A histidine, able both to hydrogen-bond and to lie against nonpolar side chains, stands out in this site on an SCP2 domain-containing protein from Actinomycetes. The starting design, a 94-residue minibinder, meets the site with its second and third helices.

Target: MTVGPLFPPERLAALRSGDLADVRAALAGLPRAELAAWLATSEGEAVLRTVFERMPERYTGGPMDGQQTARWVVEREPAETLAYDLVLTEDNCEVRRTGTSGEPTVTLTLDAVSFVEMASAAAQGMDLLLQGRLQIQGDVHLAVRMESLFGLAAPGEPG

Starting binder: GEEERDFLSDERLEELLELSKRFKEMMAEMYREFREMLREFHEEMRRLKEGEEGSEEEFERFREEKRERFMEFFLNMDEIYMEFYYEIKRALRQ

Predicted complex (target, then binder):
Amino acid sequence: MTVGPLFPPERLAALRSGDLADVRAALAGLPRAELAAWLATSEGEAVLRTVFERMPERYTGGPMDGQQTARWVVEREPAETLAYDLVLTEDNCEVRRTGTSGEPTVTLTLDAVSFVEMASAAAQGMDLLLQGRLQIQGDVHLAVRMESLFGLAAPGEPG
Amino acid sequence: GEEERDFLSDERLEELLELSKRFKEMMAEMYREFREMLREFHEEMRRLKEGEEGSEEEFERFREEKRERFMEFFLNMDEIYMEFYYEIKRALRQ
Repeated sequence: MTVGPLFPPERLAALRSGDLADVRAALAGLPRAELAAWLATSEGEAVLRTVFERMPERYTGGPMDGQQTARWVVEREPAETLAYDLVLTEDNCEVRRTGTSGEPTVTLTLDAVSFVEMASAAAQGMDLLLQGRLQIQGDVHLAVRMESLFGLAAPGEPG
Repeated sequence: GEEERDFLSDERLEELLELSKRFKEMMAEMYREFREMLREFHEEMRRLKEGEEGSEEEFERFREEKRERFMEFFLNMDEIYMEFYYEIKRALRQ
């Protein structure tokens, strides 16, 4: 896929950085269709994998009964769906390939644009849910808590 | 931690297990209620898009009105979960 003028080198560098503020700024003003097309490329896939692999670094944790598994299913048509299991405890997060941790506590399914927006705190999970961009199967409470567990609550979000 | 001092009397342990069972049942019921609320919301949104000339602004206003109800439901669910979590933690640590 050719990225065109909407992906100048500085925007691509920001998207690859994994830094929340840089990614959020890079998403600003970028048409969803163009971002979706890019996330379906091998370069976009590499960014998505990096976001997942860095989630343990961002885990702030919180009250949690035992070990919970959150399965994230990121759809990228026409490319293959990308899926990861986040294995969570009160103070630790591990990233694993889907299916290696048994039955998940909750499964979150969303498109790649929505995932990147949520992971960068550019969009809130409740809004994505009501817009039909996020689907939850299982423990809804854990799903909605994901943002706070990873320090992704928007500035000014009620505490 | 509390690995050194986590013994409970048989009676207290049985009470905590029963409380835990009731809590899990309550949370499961709240999950079902949340899913029904969401189903009804999406059904109503579909009817609005089919039955009227709707602007994107009107759809967004409808979502925003319902967002508060969903957030209130989640916060209540979270409060109940946190009360259970701290009750159990306190009981085990004395």

Besides that histidine, H141, the target offers a hydrophobic helical patch (M126, L129, L130) beside acidic D127, and loops carrying P63, D65 and E90. All structures and binding effects here are computed, not measured. Each round mutates the template, meaning the best binder so far.

## Round 1

Following R63->K + F70->W + D78->Y, the complex shows greatly impaired predicted binding. No reliable placement emerges, so the new contacts are unknown. In the template, F70 rests on target M126 and L130, and D78 hydrogen-bonds to target H141; larger side chains may crowd either spot.

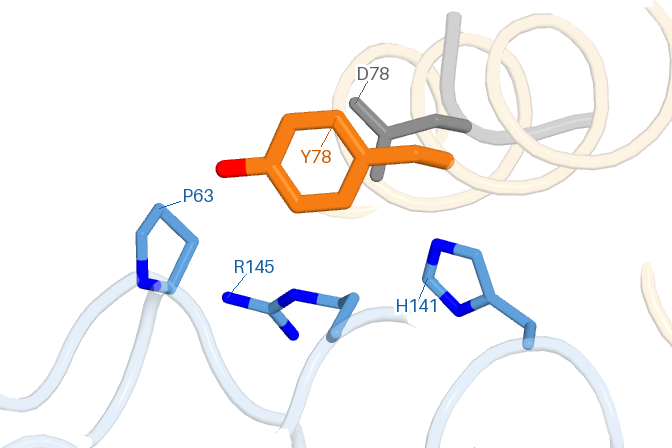
D78->Y overlaid on the template's pose near target P63, H141 and R145, with the old side chain gray, the new orange and the target's residues blue. In every panel, a dashed line is a polar contact in that particular model; the text follows the consensus of the predictions, so the two can differ.

## Round 2

The binder with K21->A + R67->K + Y85->H roughly matches the template in predicted binding and is not kept. K67 preserves arginine's salt bridge to target D127 and hydrogen bond to Q124, suggesting that either long cation serves. H85 hydrogen-bonds to target D65 instead of E90, and position 21 makes no lasting contact.

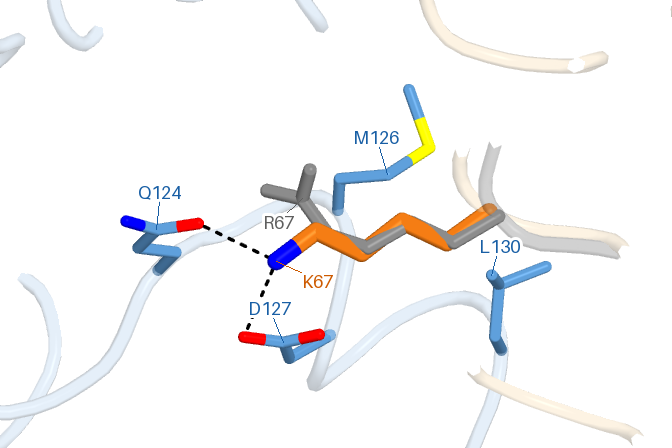
R67->K beside target Q124, M126, D127 and L130.

## Round 3

Once L38->I + R67->I + M77->L is made, the binder is expected to grip far more loosely than the template. I38 and L77 retain their partners, but I67 keeps only target L130, losing Q124, M126 and D127. The missing salt bridge is a likely cause, though not isolated.

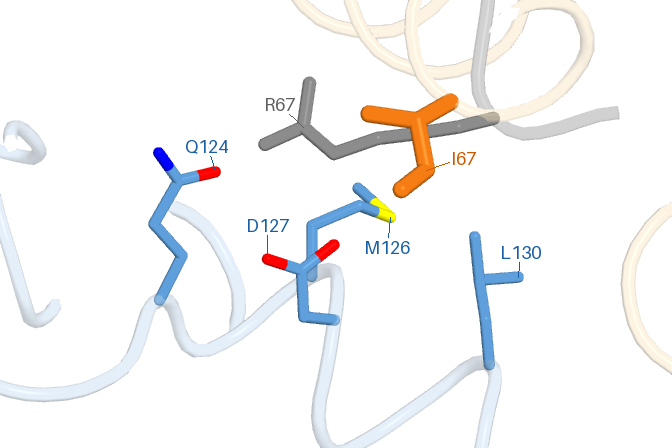
R67->I beside target Q124, M126, D127 and L130.

## Round 4

Following Y31->P + L38->A + Y81->L, predicted binding is severely impaired, with no dependable docking. The replaced tyrosines hydrogen-bond to target D139 and the D65 backbone, while L38 covers target L129. Proline may also distort the binder's second helix.

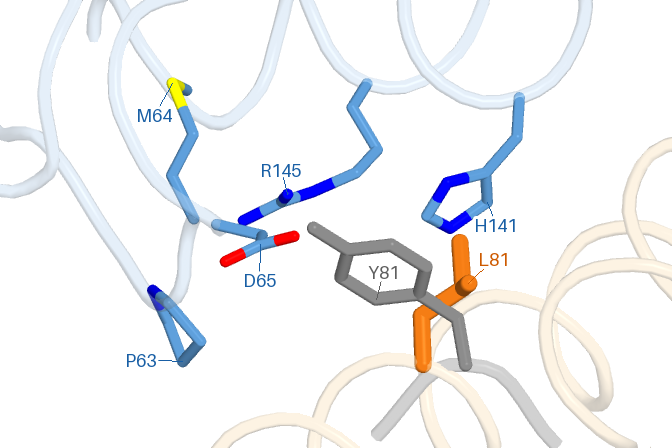
Y81->L overlaid on the template's pose near target D65 and H141.

## Round 5

The binder with R67->T + D78->L + Y81->H is predicted to underperform the template badly, and its placement is uncertain. Threonine cannot form the salt bridge to target D127, nor leucine the hydrogen bond to H141, so the third helix may lose polar anchoring in both places.

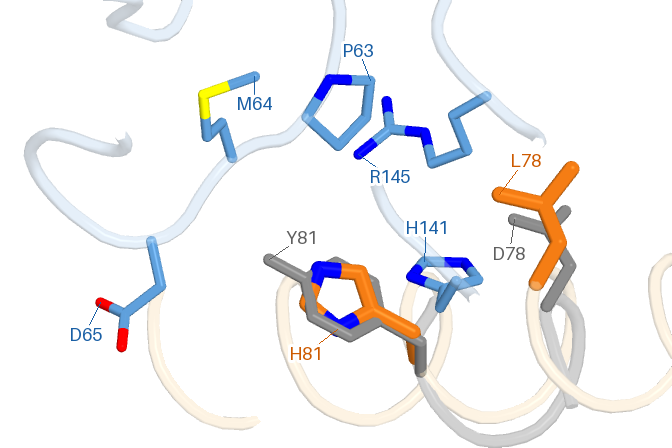
Y81->H + D78->L overlaid on the template's pose near target D65 and H141.

## Round 6

With L38->F + R67->Q + Y85->F, the modelled grip is much looser than the template's. F38 still meets target L129, but Q67 trades the salt bridge with target D127 for a hydrogen bond, and F85 lacks the hydroxyl that bonds to target E90. Weaker pairing with these acids may explain the drop.

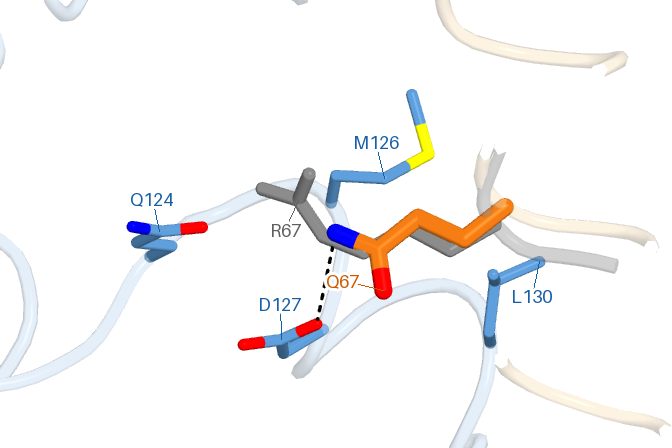
R67->Q beside target Q124, M126, D127 and L130.

## Round 7

Following F7->G + R67->K + Y81->H, predicted binding is essentially unchanged, and the template stays. K67 again preserves the salt bridge, and position 7 lies off the interface. H81 loses the hydrogen bond to target D65 but lies against P63 and H141, so that bond appears dispensable here.

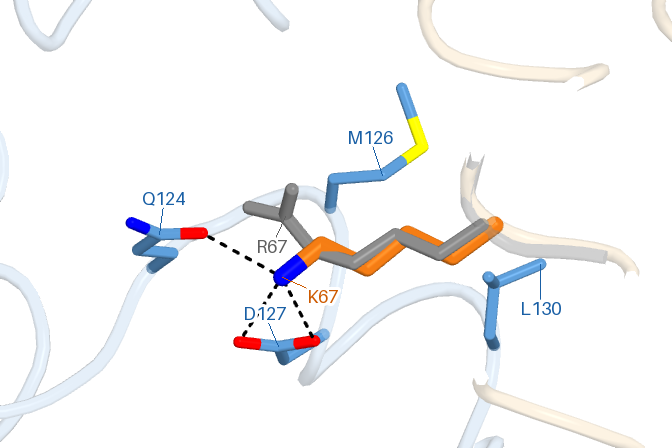
R67->K beside target Q124, M126, D127 and L130.

## Round 8

The binder with F34->H + F70->T + Y86->W falls far below the template in predicted binding and finds no convincing orientation. The template's F34 and F70 together cover target M126, L129, L130 and V140, whereas Y86 only grazes target P63. More polar replacements probably suit that hydrophobic surface poorly.

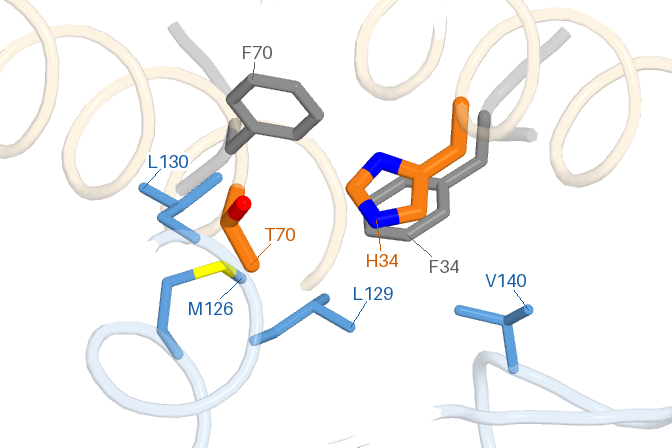
F70->T + F34->H overlaid on the template's pose near target M126, L129, L130 and V140.

## Round 9

Once F70->N + F74->H + M82->F is made, the expected grip is far looser than the template's. No trustworthy complex emerges. Losing F70's nonpolar cover is again suspect, although the changes facing target V144 (position 74) and P63 (position 82) may contribute.

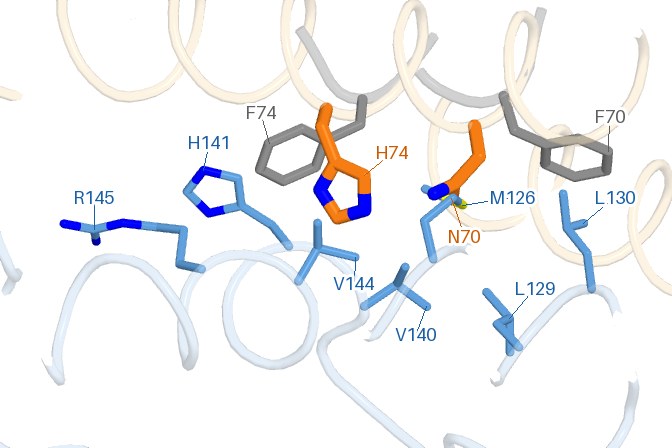
F74->H + F70->N overlaid on the template's pose near target M126, L130, H141 and V144.

## Round 10

Following R35->M + M71->Y + Y86->R, the complex shows improved predicted binding, and this variant becomes the template. Where R35 only brushes target G138, M35 settles against V140. Y71 exchanges methionine's contact with target M126 for the loop at P155 and G156, while R86 has no stable partner. The new nonpolar contacts plausibly help, but no single mutation can be credited.

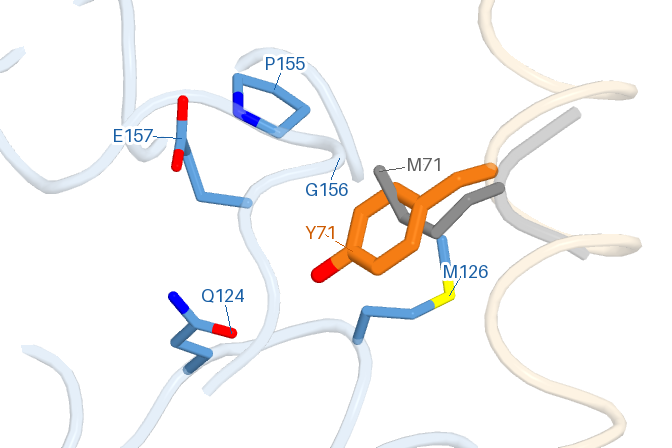
M71->Y beside target M126, P155 and G156.

## Round 11

The binder with F74->Q + Y81->H + Y85->H is predicted to underperform the new template by a wide margin. Q74 gives up target H141, R145 and P155 while gaining M126 and a hydrogen bond to the V144 backbone. The histidines lose the tyrosines' bonds to target D65 and E90. Each histidine appears in an earlier neutral round, so the losses may be cumulative.

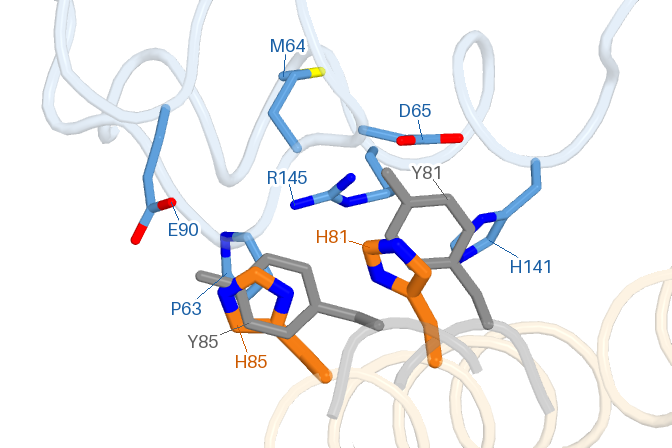
Y81->H + Y85->H beside target P63, D65, E90 and H141.

## Round 12

Once F41->V + R67->K + Y81->H is made, the binder is expected to hold much more loosely than the template. V41 scarcely reaches target L130, and H81 loses target M64 and D65, though K67 keeps the salt bridge. Since round 7 tolerates the latter two mutations on the earlier template, suspicion falls on the short valine.

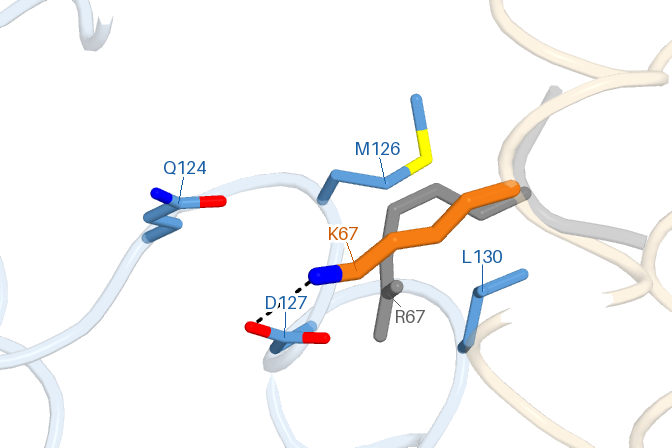
R67->K beside target Q124, M126, D127 and L130.

## Round 13

Following F41->Q + M82->L + I88->L, predicted binding is impaired. Q41 and L82 keep target L130 and P63 respectively, and L88 newly skims target D65. The contacts do not explain the decline, although polar glutamine may be a poorer partner for L130.

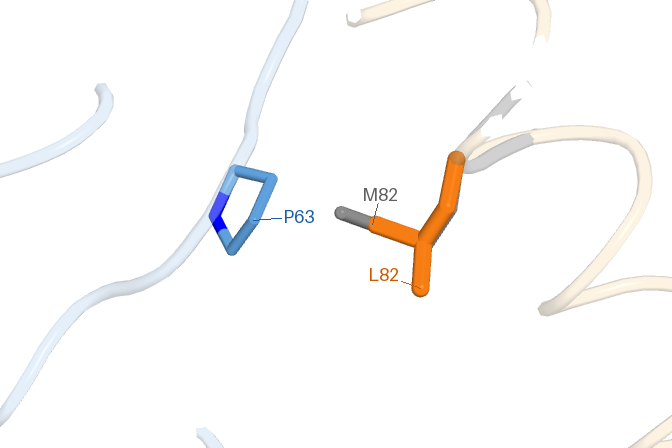
M82->L beside target P63.

## Round 14

The binder with M35->I + F70->N + Y71->L is computed to fall well short of the template and cannot be placed with confidence. It alters the side chains meeting target V140 and P155, and again puts a small polar residue where F70 covers target M126 and L130. Any of these could be responsible.

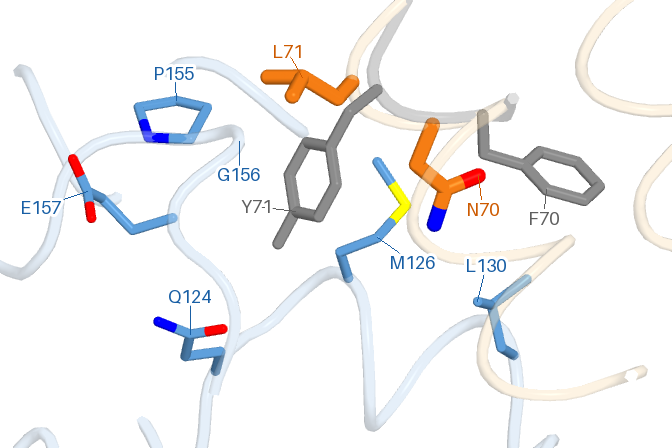
Y71->L + F70->N overlaid on the template's pose near target M126, L130 and P155.

## Round 15

Once Y31->G + R63->H + R67->K is made, the binder is predicted to grip more tightly than the template, which it replaces. H63 loses target Q131 but keeps L130 and gains a hydrogen bond to D127. K67 retains the salt bridge and reaches target Q124 and M126, which R67 misses in the outgoing template.

G31 gives up target D139 and H141, yet binder F34 gains target M126 and V144, and binder M35 gains target I136. Removing the bulky tyrosine may let the second helix sit closer, though the three effects are not separated.

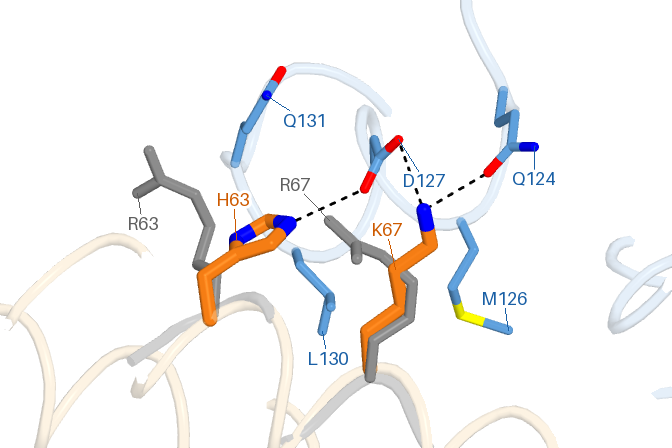
R67->K + R63->H beside target Q124, D127, L130 and Q131.

## Round 16

Following G1->S + H42->Q + F74->Q, predicted binding is about the same, so the template stands. Position 1 is off the interface, and Q42 keeps a hydrogen bond to the target backbone at L129 while losing that at L130. Q74 retains only target V144, adding a backbone hydrogen bond that may compensate. This argues against blaming F74->Q alone for round 11.

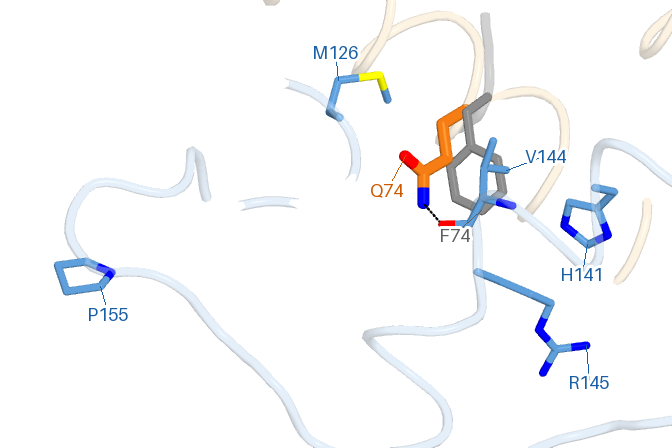
F74->Q beside target H141, V144, R145 and P155.

## The resulting design

The best design overall comes from round 15 and carries Y31->G + R35->M + R63->H + R67->K + M71->Y + Y86->R relative to the start. Its interface is confidently predicted.

Final binder: GEEERDFLSDERLEELLELSKRFKEMMAEMGREFMEMLREFHEEMRRLKEGEEGSEEEFERFHEEKKERFYEFFLNMDEIYMEFYREIKRALRQ

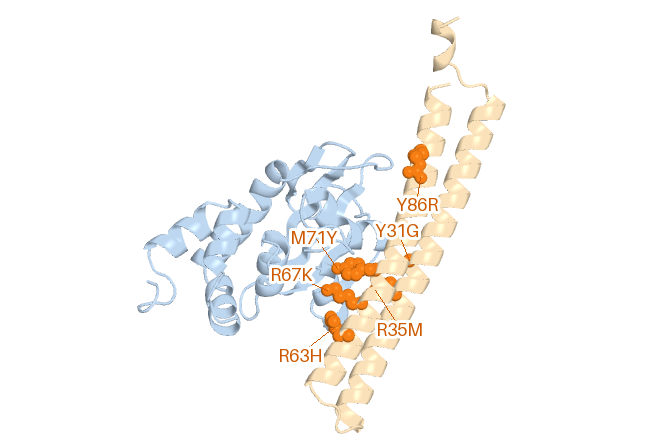
The final complex, with the target pale blue, the binder pale orange and side chains that differ from the start as orange spheres.

The predictions favor large hydrophobic side chains over target M126, L129 and L130, supplied by binder F34, L38, F41 and F70. Opposite target D127 they favor lysine or arginine at 67, supported in the best design by a hydrogen-bonding histidine at 63. That design also pairs glycine at 31 with methionine at 35 near target V140, and extends a tyrosine from 71 to target Q124, M126 and P155.

Target H141 is met by binder M27, F74, M77 and Y81, with a hydrogen bond from D78, while binder Y81, M82 and Y85 engage the target's loops. Glutamine at 74 and histidine at 81 or 85 can be tolerated separately but fare poorly together.

The predictions argue against small or polar residues at 41 and 70, uncharged residues at 67, and replacing D78 with leucine or tyrosine. Because every round combines mutations, each of these preferences remains an inference.